Shaping a minibinder against bacterial dihydrofolate reductase

The surface that our binder covered on bacterial dihydrofolate reductase was a hydrophobic patch of methionine, phenylalanine, leucine and prolines, formed by a helix and a neighbouring loop and bordered by arginines and a lysine.

The target had this sequence: MDIIVAVSENWGIGKSNKLLFNIPDDMARFRALSRGKTLIMGRETLESLPGGKPLPGRRNIVLTHRENYDAKGAEVVGSFKELFELLGEGIEDAALIGGGSLFSQLLSKCRKAYVTKIFAAPDADRYFPDLDADPEWVLESDEGDRYYNDLRYRFLVYSNKTPEC

The 77-residue minibinder began as: NELKKEFKRLMRRVAKKYERNGGKLPMSSRLFTFFQMFQLTFDDDDDDDDDDDDGFFAMYSDEEIAEVIEEMKKALQ

Here is the predicted structure of the unmutated complex.
């Protein structure tokens, strides 16, 4: 299982159920990375997608404890046990796309994190773990500076030294 | 069909105008929602590749698509 995430300079990912950034090249990178993958997300992440809808052309799985949750066509699981039973070997082709709680709980099980780092610090109330402070995670790739208007950003890849099974 | 082709053509024009204007193109909330979903679904270089068409257009009625087409024409004026 891999991670796809866009973070601010201080690892912020969202505010009031909204993403912090809207960068066209980041959307294109996400589209390319998510192709052929099963997307794993929490309820708040689904609701932050355009129109609160699952992304077309990909398998969408929402993890929530809510009973009878209308996931707008996404598959629903109530626990990590159900998630891993549903996917089996397919977990290798899965992408975790948020939110902050799922990132924190599943980080140790992920192999790679495809991180877009935006060098701005808007106010945020959801965060991704600081991978630069985590000794289990190594920066593998840095594509260098890119710009969209006033925003400087980078496409990064981190790898986990010892992913849990 | 011709409705889907018109939608994709206009949405690509909206995307180019949006970028040219530094992300400051006025849009209704509905048009912006469709714009974001489009950007997450279709590549810039896809002409008529149908791999993602059925998934995207299955989420919306023909009436909604036609209404968004008219909103795009307005935003492109």
């Amino acid at each position: 299982m891999d991670i796809i995430v866009a973070v601010s300079e201080n690892w912020g990912i969202g505010k009031s159920n909204k993403l912090l950034f809207n960068i066209p090249d980041d959307m294109a990178r996400f589209r390319a990375l998510s192709r052929g993958k099963t997307l794993i997300m929490g309820r708040e992440t689904l609701e932050s997608l355009p129109g609160g809808k699952p992304l077309p052309g990909r398998r969408n799985i929402v993890l929530t404890h809510r009973e009878n949750y209308d996931a707008k066509g996404a598959e629903v699981v109530g626990s990590f046990k159900e998630l891993f039973e549903l996917l089996g070997e397919g977990i290798e082709d899965a992408a975790l796309i948020g939110g902050g709680s799922l990132f924190s709980q599943l980080l140790s099980k992920c192999r790679k994190a495809y991180v877009t780092k935006i060098f701005a610090a808007p106010d945020a109330d959801r965060y991704f773990p600081d991978l630069d402070a985590d000794p289990e995670w190594v920066l593998e790739s840095d594509e260098g500076d890119r710009y969209y208007n006033d925003l400087r950003y980078r496409f990064l890849v981190y790898s986990n030294k010892t992913p849990e099974c | 069909n011709e409705l889907k082709k018109e939608f994709k053509r206009l949405m690509r024009r909206v995307a180019k105008k949006y970028e040219r204007n530094g992300g400051k193109l006025p849009m209704s909330s509905r048009l912006f929602t469709f714009f974001q979903m489009f950007q997450l679904t279709f590549d810039d270089d896809d002409d008529d590749d149908d791999d993602d068409d059925d998934g995207f257009f299955a989420m919306y009625s023909d009436e909604e698509i036609a209404e968004v087409i008219e909103e795009m024409k307005k935003a492109l004026q």

At the start, the binder's second helix lay across the patch, with its M37 against target P50, L55 and P56, and its L40 against M27, F30, P50 and L55. In each round, a script made replacements in the incumbent, the best design so far. Nothing was measured in a laboratory: both the structures and the outcomes were computed predictions.

1. We began with Q39M in the second helix, where the glutamine rested on target M27 and made a backbone hydrogen bond to R31. The modelled interaction got stronger, and this design became the incumbent. Methionine kept both contacts and added target P24, while binder Y18, G23 and F32 picked up target P24, Y148 and N22, respectively. A flexible nonpolar chain probably suited this spot better than an amide.

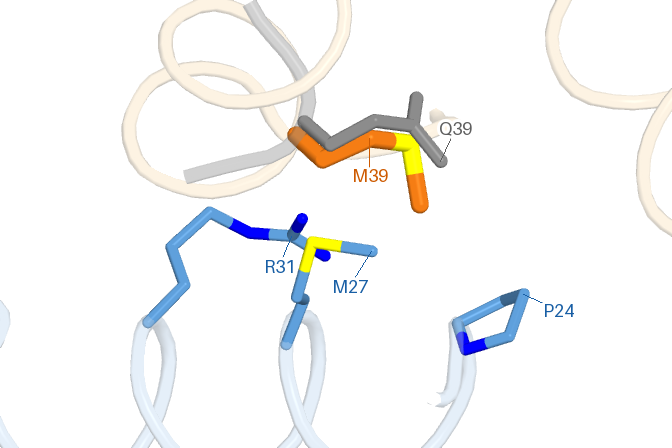
Q39M is shown near target P24, M27 and R31, with the old side chain gray, the new one orange and target residues blue. The close-ups each come from a single predicted structure, whose polar contacts are dashed; the text follows the consensus of the predictions, so the two can differ.

2. L40I replaced the leucine that sat among target M27, F30, P50 and L55 and hydrogen-bonded through its backbone to R58. The variant was predicted to bind worse, so leucine stayed. Isoleucine kept the same partners, but binder M39 lost target P24. Branching next to the backbone may have nudged the helix.

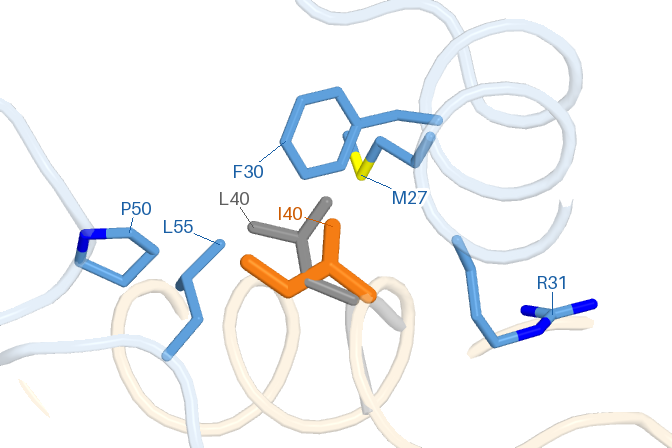
L40I is shown among target M27, F30, R31, P50 and L55.

3. This round paired Q36R with M39F. Binder Q36 had hydrogen-bonded to target N22 and touched P50, while M39 contacted target P24, M27 and R31. The pair was predicted to destabilize the complex and was dropped. Arginine gained M27 but lacked the N22 bond, phenylalanine traded P24 for target A28, and binder F32 lost N22. Either larger side chain could have been responsible.

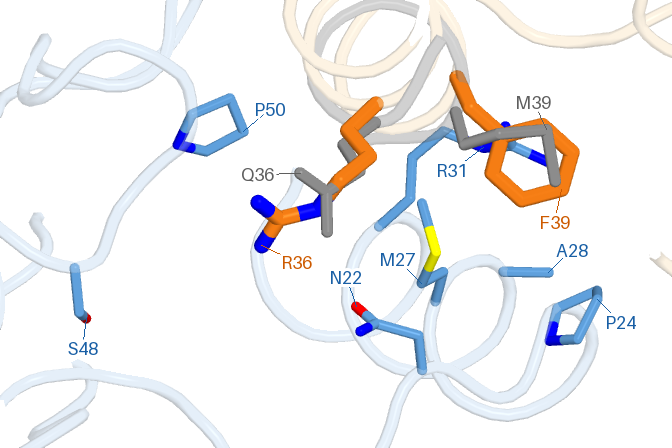
Q36R and M39F appear with target N22, P24, M27, A28, R31 and P50.

4. T33S removed a methyl group from a second-helix residue that leaned on target P50. This design was predicted to bind better and was carried forward. Serine only grazed target P50 and G51, so added contact did not explain the gain. Perhaps a smaller residue let the helix settle more comfortably against that loop.

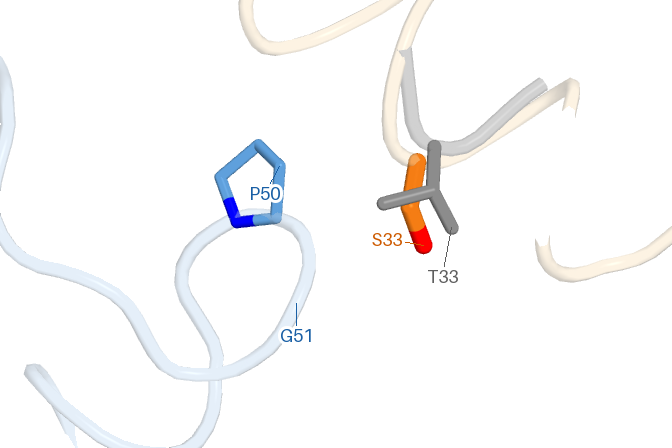
T33S is shown beside target P50 and G51.

5. I65V shortened a fourth-helix residue that had no lasting contact with the target. Predicted binding was essentially unchanged, and the incumbent stood. Valine also stayed clear of the target, which probably explains the indifference.

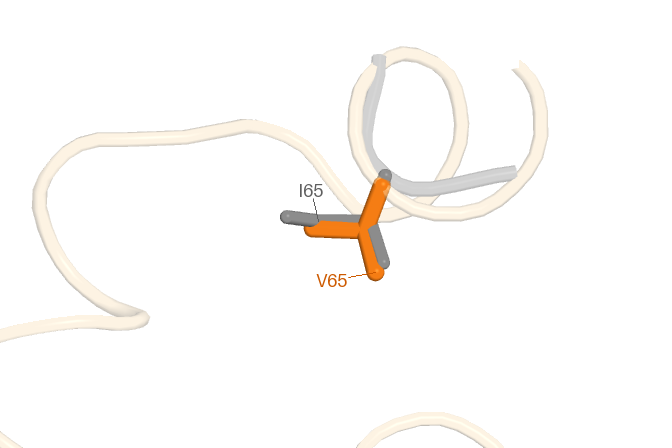
I65V is shown with no target residue near enough to draw.

6. In the third helix, M59Q replaced a methionine lying against target K53 and P56. The modelled interaction held about level, and methionine was retained. Glutamine kept K53 but gave up P56, suggesting that this particular contact contributed little.

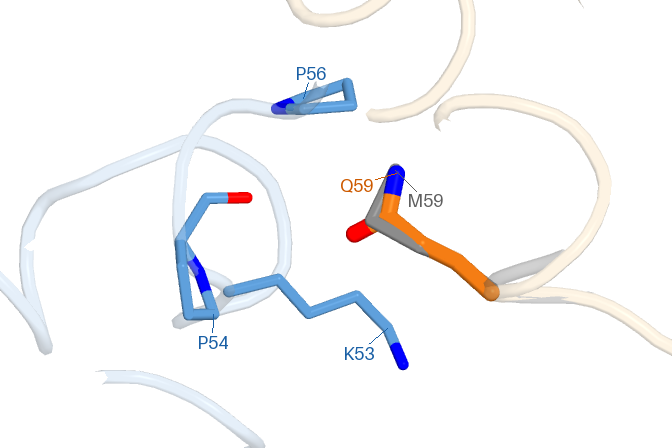
M59Q appears beside target K53, P54 and P56.

7. E19F put an aromatic ring in the first helix, where glutamate had touched target P24. It made little difference to predicted binding and was not kept. Phenylalanine reached both P24 and target Y148, but binder Y18 lost P24 and binder F32 lost target N22. The gains and losses may have cancelled.

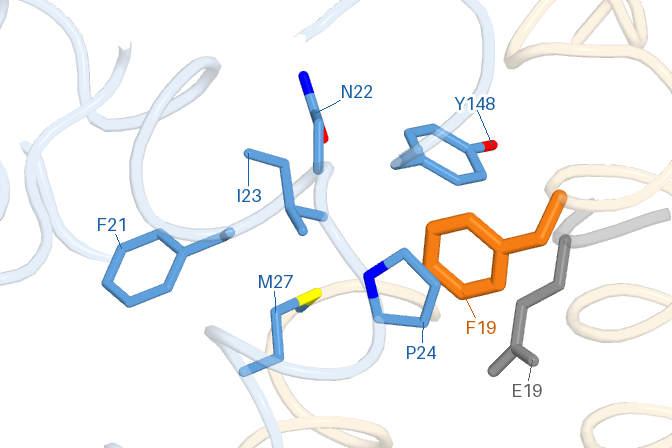
E19F is shown near target F21, N22, P24 and Y148.

8. S33F replaced the serine that brushed target P50 and G51. The design was predicted to bind far worse, and serine stayed. The binder could no longer be placed reliably, so there were no new contacts to read. With serine ahead of threonine and phenylalanine far behind, limited room was the likely reason.

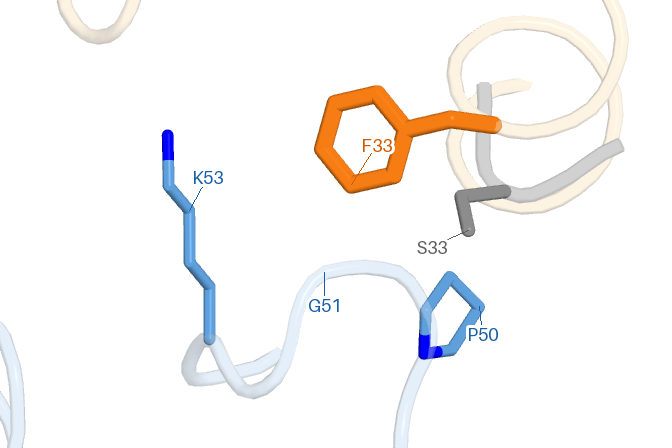
S33F appears with target P50, G51 and K53.

9. E19K came together with D52L. Binder E19 rested on target P24, while D52, in the third helix, had no regular partner on the target. The replacements were predicted to stabilize the complex, and both entered the incumbent. Lysine kept P24, leucine skimmed target R35, P56 and G57, and binder Q36 gained target M27. Removing negative charge from a very acidic binder may have helped, as may the added nonpolar surface, but neither replacement was tested alone.

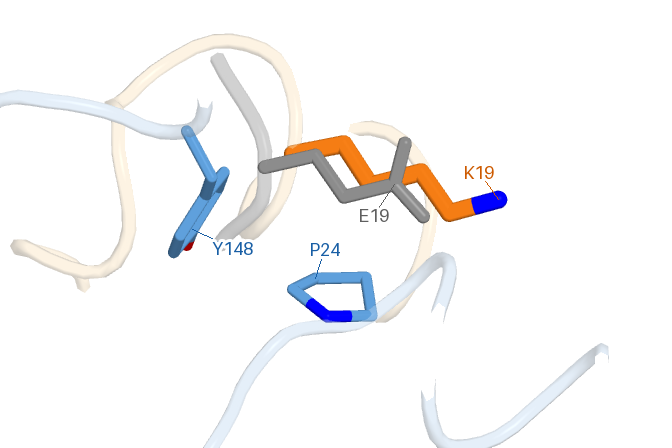
E19K is shown near target P24 and Y148.

10. Next came L40V with F42Y. Binder L40 occupied the hydrophobic patch, and F42, in the following loop, made a backbone hydrogen bond to target R31. The modelled interaction got much weaker, and the pair was discarded. No dependable arrangement of the complex emerged. Valine, branched like isoleucine but shorter, may have filled the patch poorly, though tyrosine could have contributed.

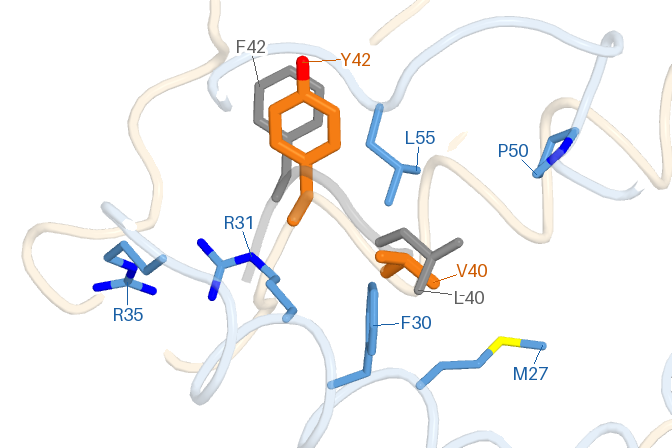
L40V and F42Y appear with target M27, F30, R31, R35, P50 and L55.

11. L40F changed the same leucine, this time alongside T41I, whose threonine touched target P56 and made a backbone hydrogen bond to R35. A large destabilization was predicted, so the incumbent remained. Both new residues kept their predecessors' partners, yet binder Q36 lost target M27, and binder M37 and F56 both lost P56. Extra bulk at either position may have lifted those neighbours away.

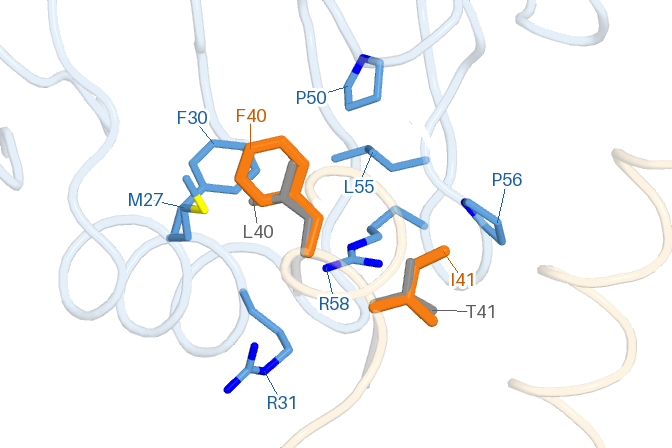
L40F and T41I are shown among target M27, F30, P50, L55, P56 and R58.

12. This round combined L52V with Y60W. Binder L52 had glancing contact with target R35, P56 and G57, and Y60, in a binder loop, lay against target K53. Predicted binding got worse, and neither was adopted. Valine made no consistent contact, tryptophan kept K53, and binder D43 gained a salt bridge to target R31. Valine's shorter reach or tryptophan's bulk may have outweighed that bridge.

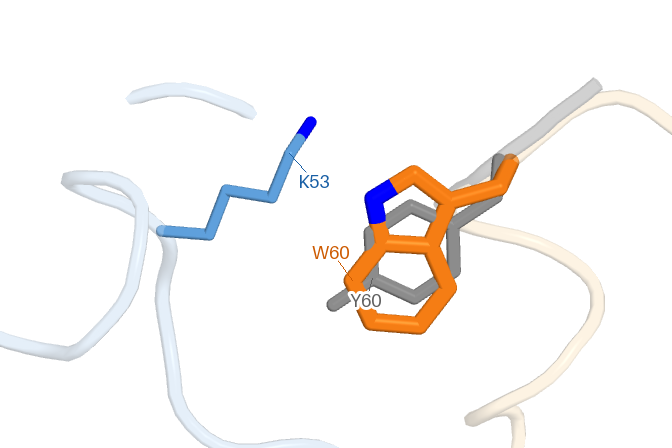
Y60W appears beside target K53.

13. D46E lengthened a binder loop residue that formed a salt bridge with target R35. The complex was predicted to be about as stable as before, and aspartate stayed. Glutamate found no steady partner, so this bridge was probably worth little, as is common for charges exposed to water.

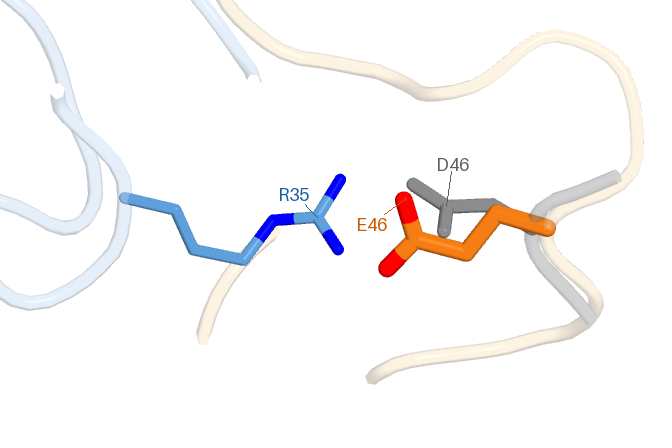
D46E is shown with target R35.

14. L40H introduced a polar ring where leucine met target M27, F30, P50 and L55. Far weaker binding was predicted, and the replacement was rejected. The variant yielded no trustworthy placement on the target. Histidine probably matched this pocket in neither shape nor polarity, since burying its nitrogens without hydrogen-bond partners is costly.

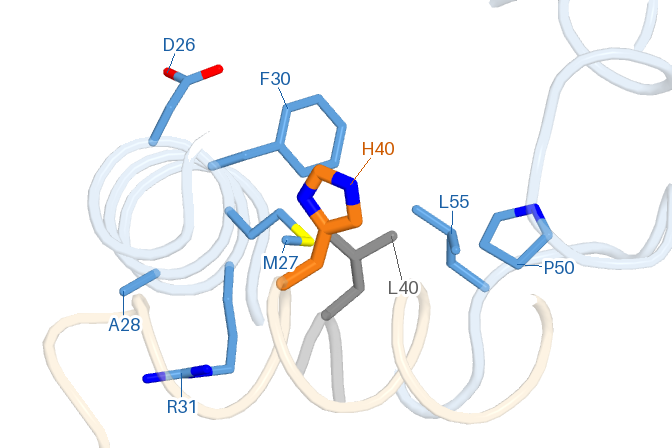
L40H, laid onto the earlier design's pose, appears among target M27, F30, R31, P50 and L55.

15. D43P was tried with G55A. Binder D43, in the loop, had only slight contact with target R31 and R35, and G55, in the third helix, just reached target P56. The modelled interaction got stronger, and both were kept. Proline grazed R31 and alanine brushed P56 and G57, so the contacts explained little. Proline restricts a loop and alanine favors a helix more than glycine does, so either might have steadied the binder.

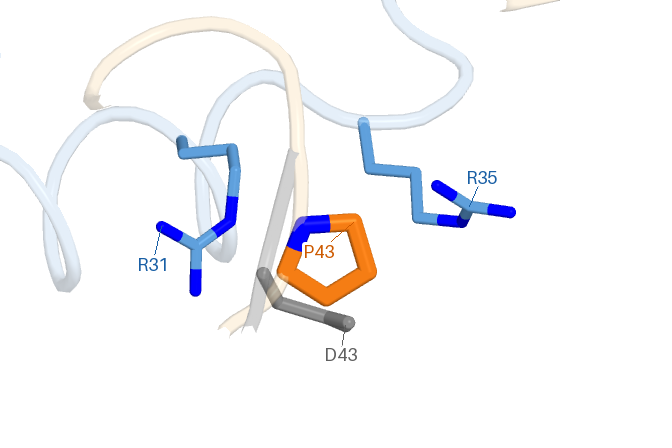
D43P is shown near target R31 and R35.

16. F42E was paired with Y60L. Binder F42 bonded through its backbone to target R31, and Y60 rested on target K53. This design was predicted to bind much worse and was set aside. Glutamate kept the backbone bond, but leucine lost touch with the target. Binder F32 lost target N22 and binder M37 lost K53, while the backbone bond to target R58 passed from binder L40 to T41, which also met target L55. That pattern suggested a shifted helix, though either replacement could have caused it.

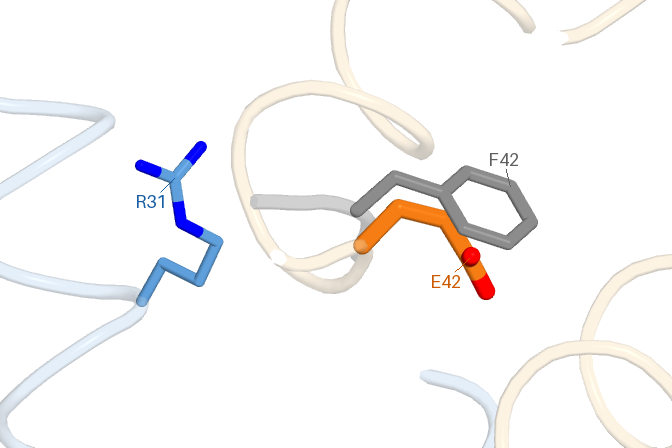
F42E appears beside target R31.

The best design overall came from round 15 and carried E19K, T33S, Q39M, D43P, D52L and G55A. It was predicted to bind far better than the start, with a confidently modelled interface in which binder K19 now formed a salt bridge to target D25.

Its sequence was: NELKKEFKRLMRRVAKKYKRNGGKLPMSSRLFSFFQMFMLTFPDDDDDDDDLDDAFFAMYSDEEIAEVIEEMKKALQ

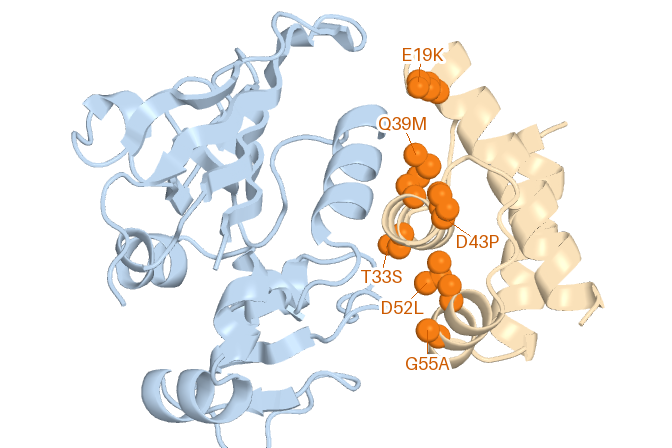
The whole final complex is shown with the target pale blue, the binder pale orange and the side chains that differ from the start as orange spheres.

So what did this target want from a binder? The predictions favored a helix presenting well-fitted nonpolar side chains to the patch. At its centre was binder L40, against target M27, F30, P50 and L55. Isoleucine and histidine each weakened predicted binding there, as did the pairs containing valine or phenylalanine. Binder position 39 favored methionine, spanning target P24 and M27, and position 33 favored a small serine beside target P50.

Around that core, binder Q36 hydrogen-bonded to target N22, binder M37, F56, M59 and Y60 covered the loop bearing target K53 and P56, and backbone bonds engaged target R31 and R58. Lysine at binder position 19 with leucine at 52, and proline at 43 with alanine at 55, were supported only as pairs.

The predictions argued against bulk at binder position 33 and against reshaping L40. With less certainty, because those replacements came in pairs, they also argued for leaving binder Q36, T41, F42 and Y60 alone. Throughout, fit on the hydrophobic patch appeared to matter more than salt bridges to the arginines at its rim.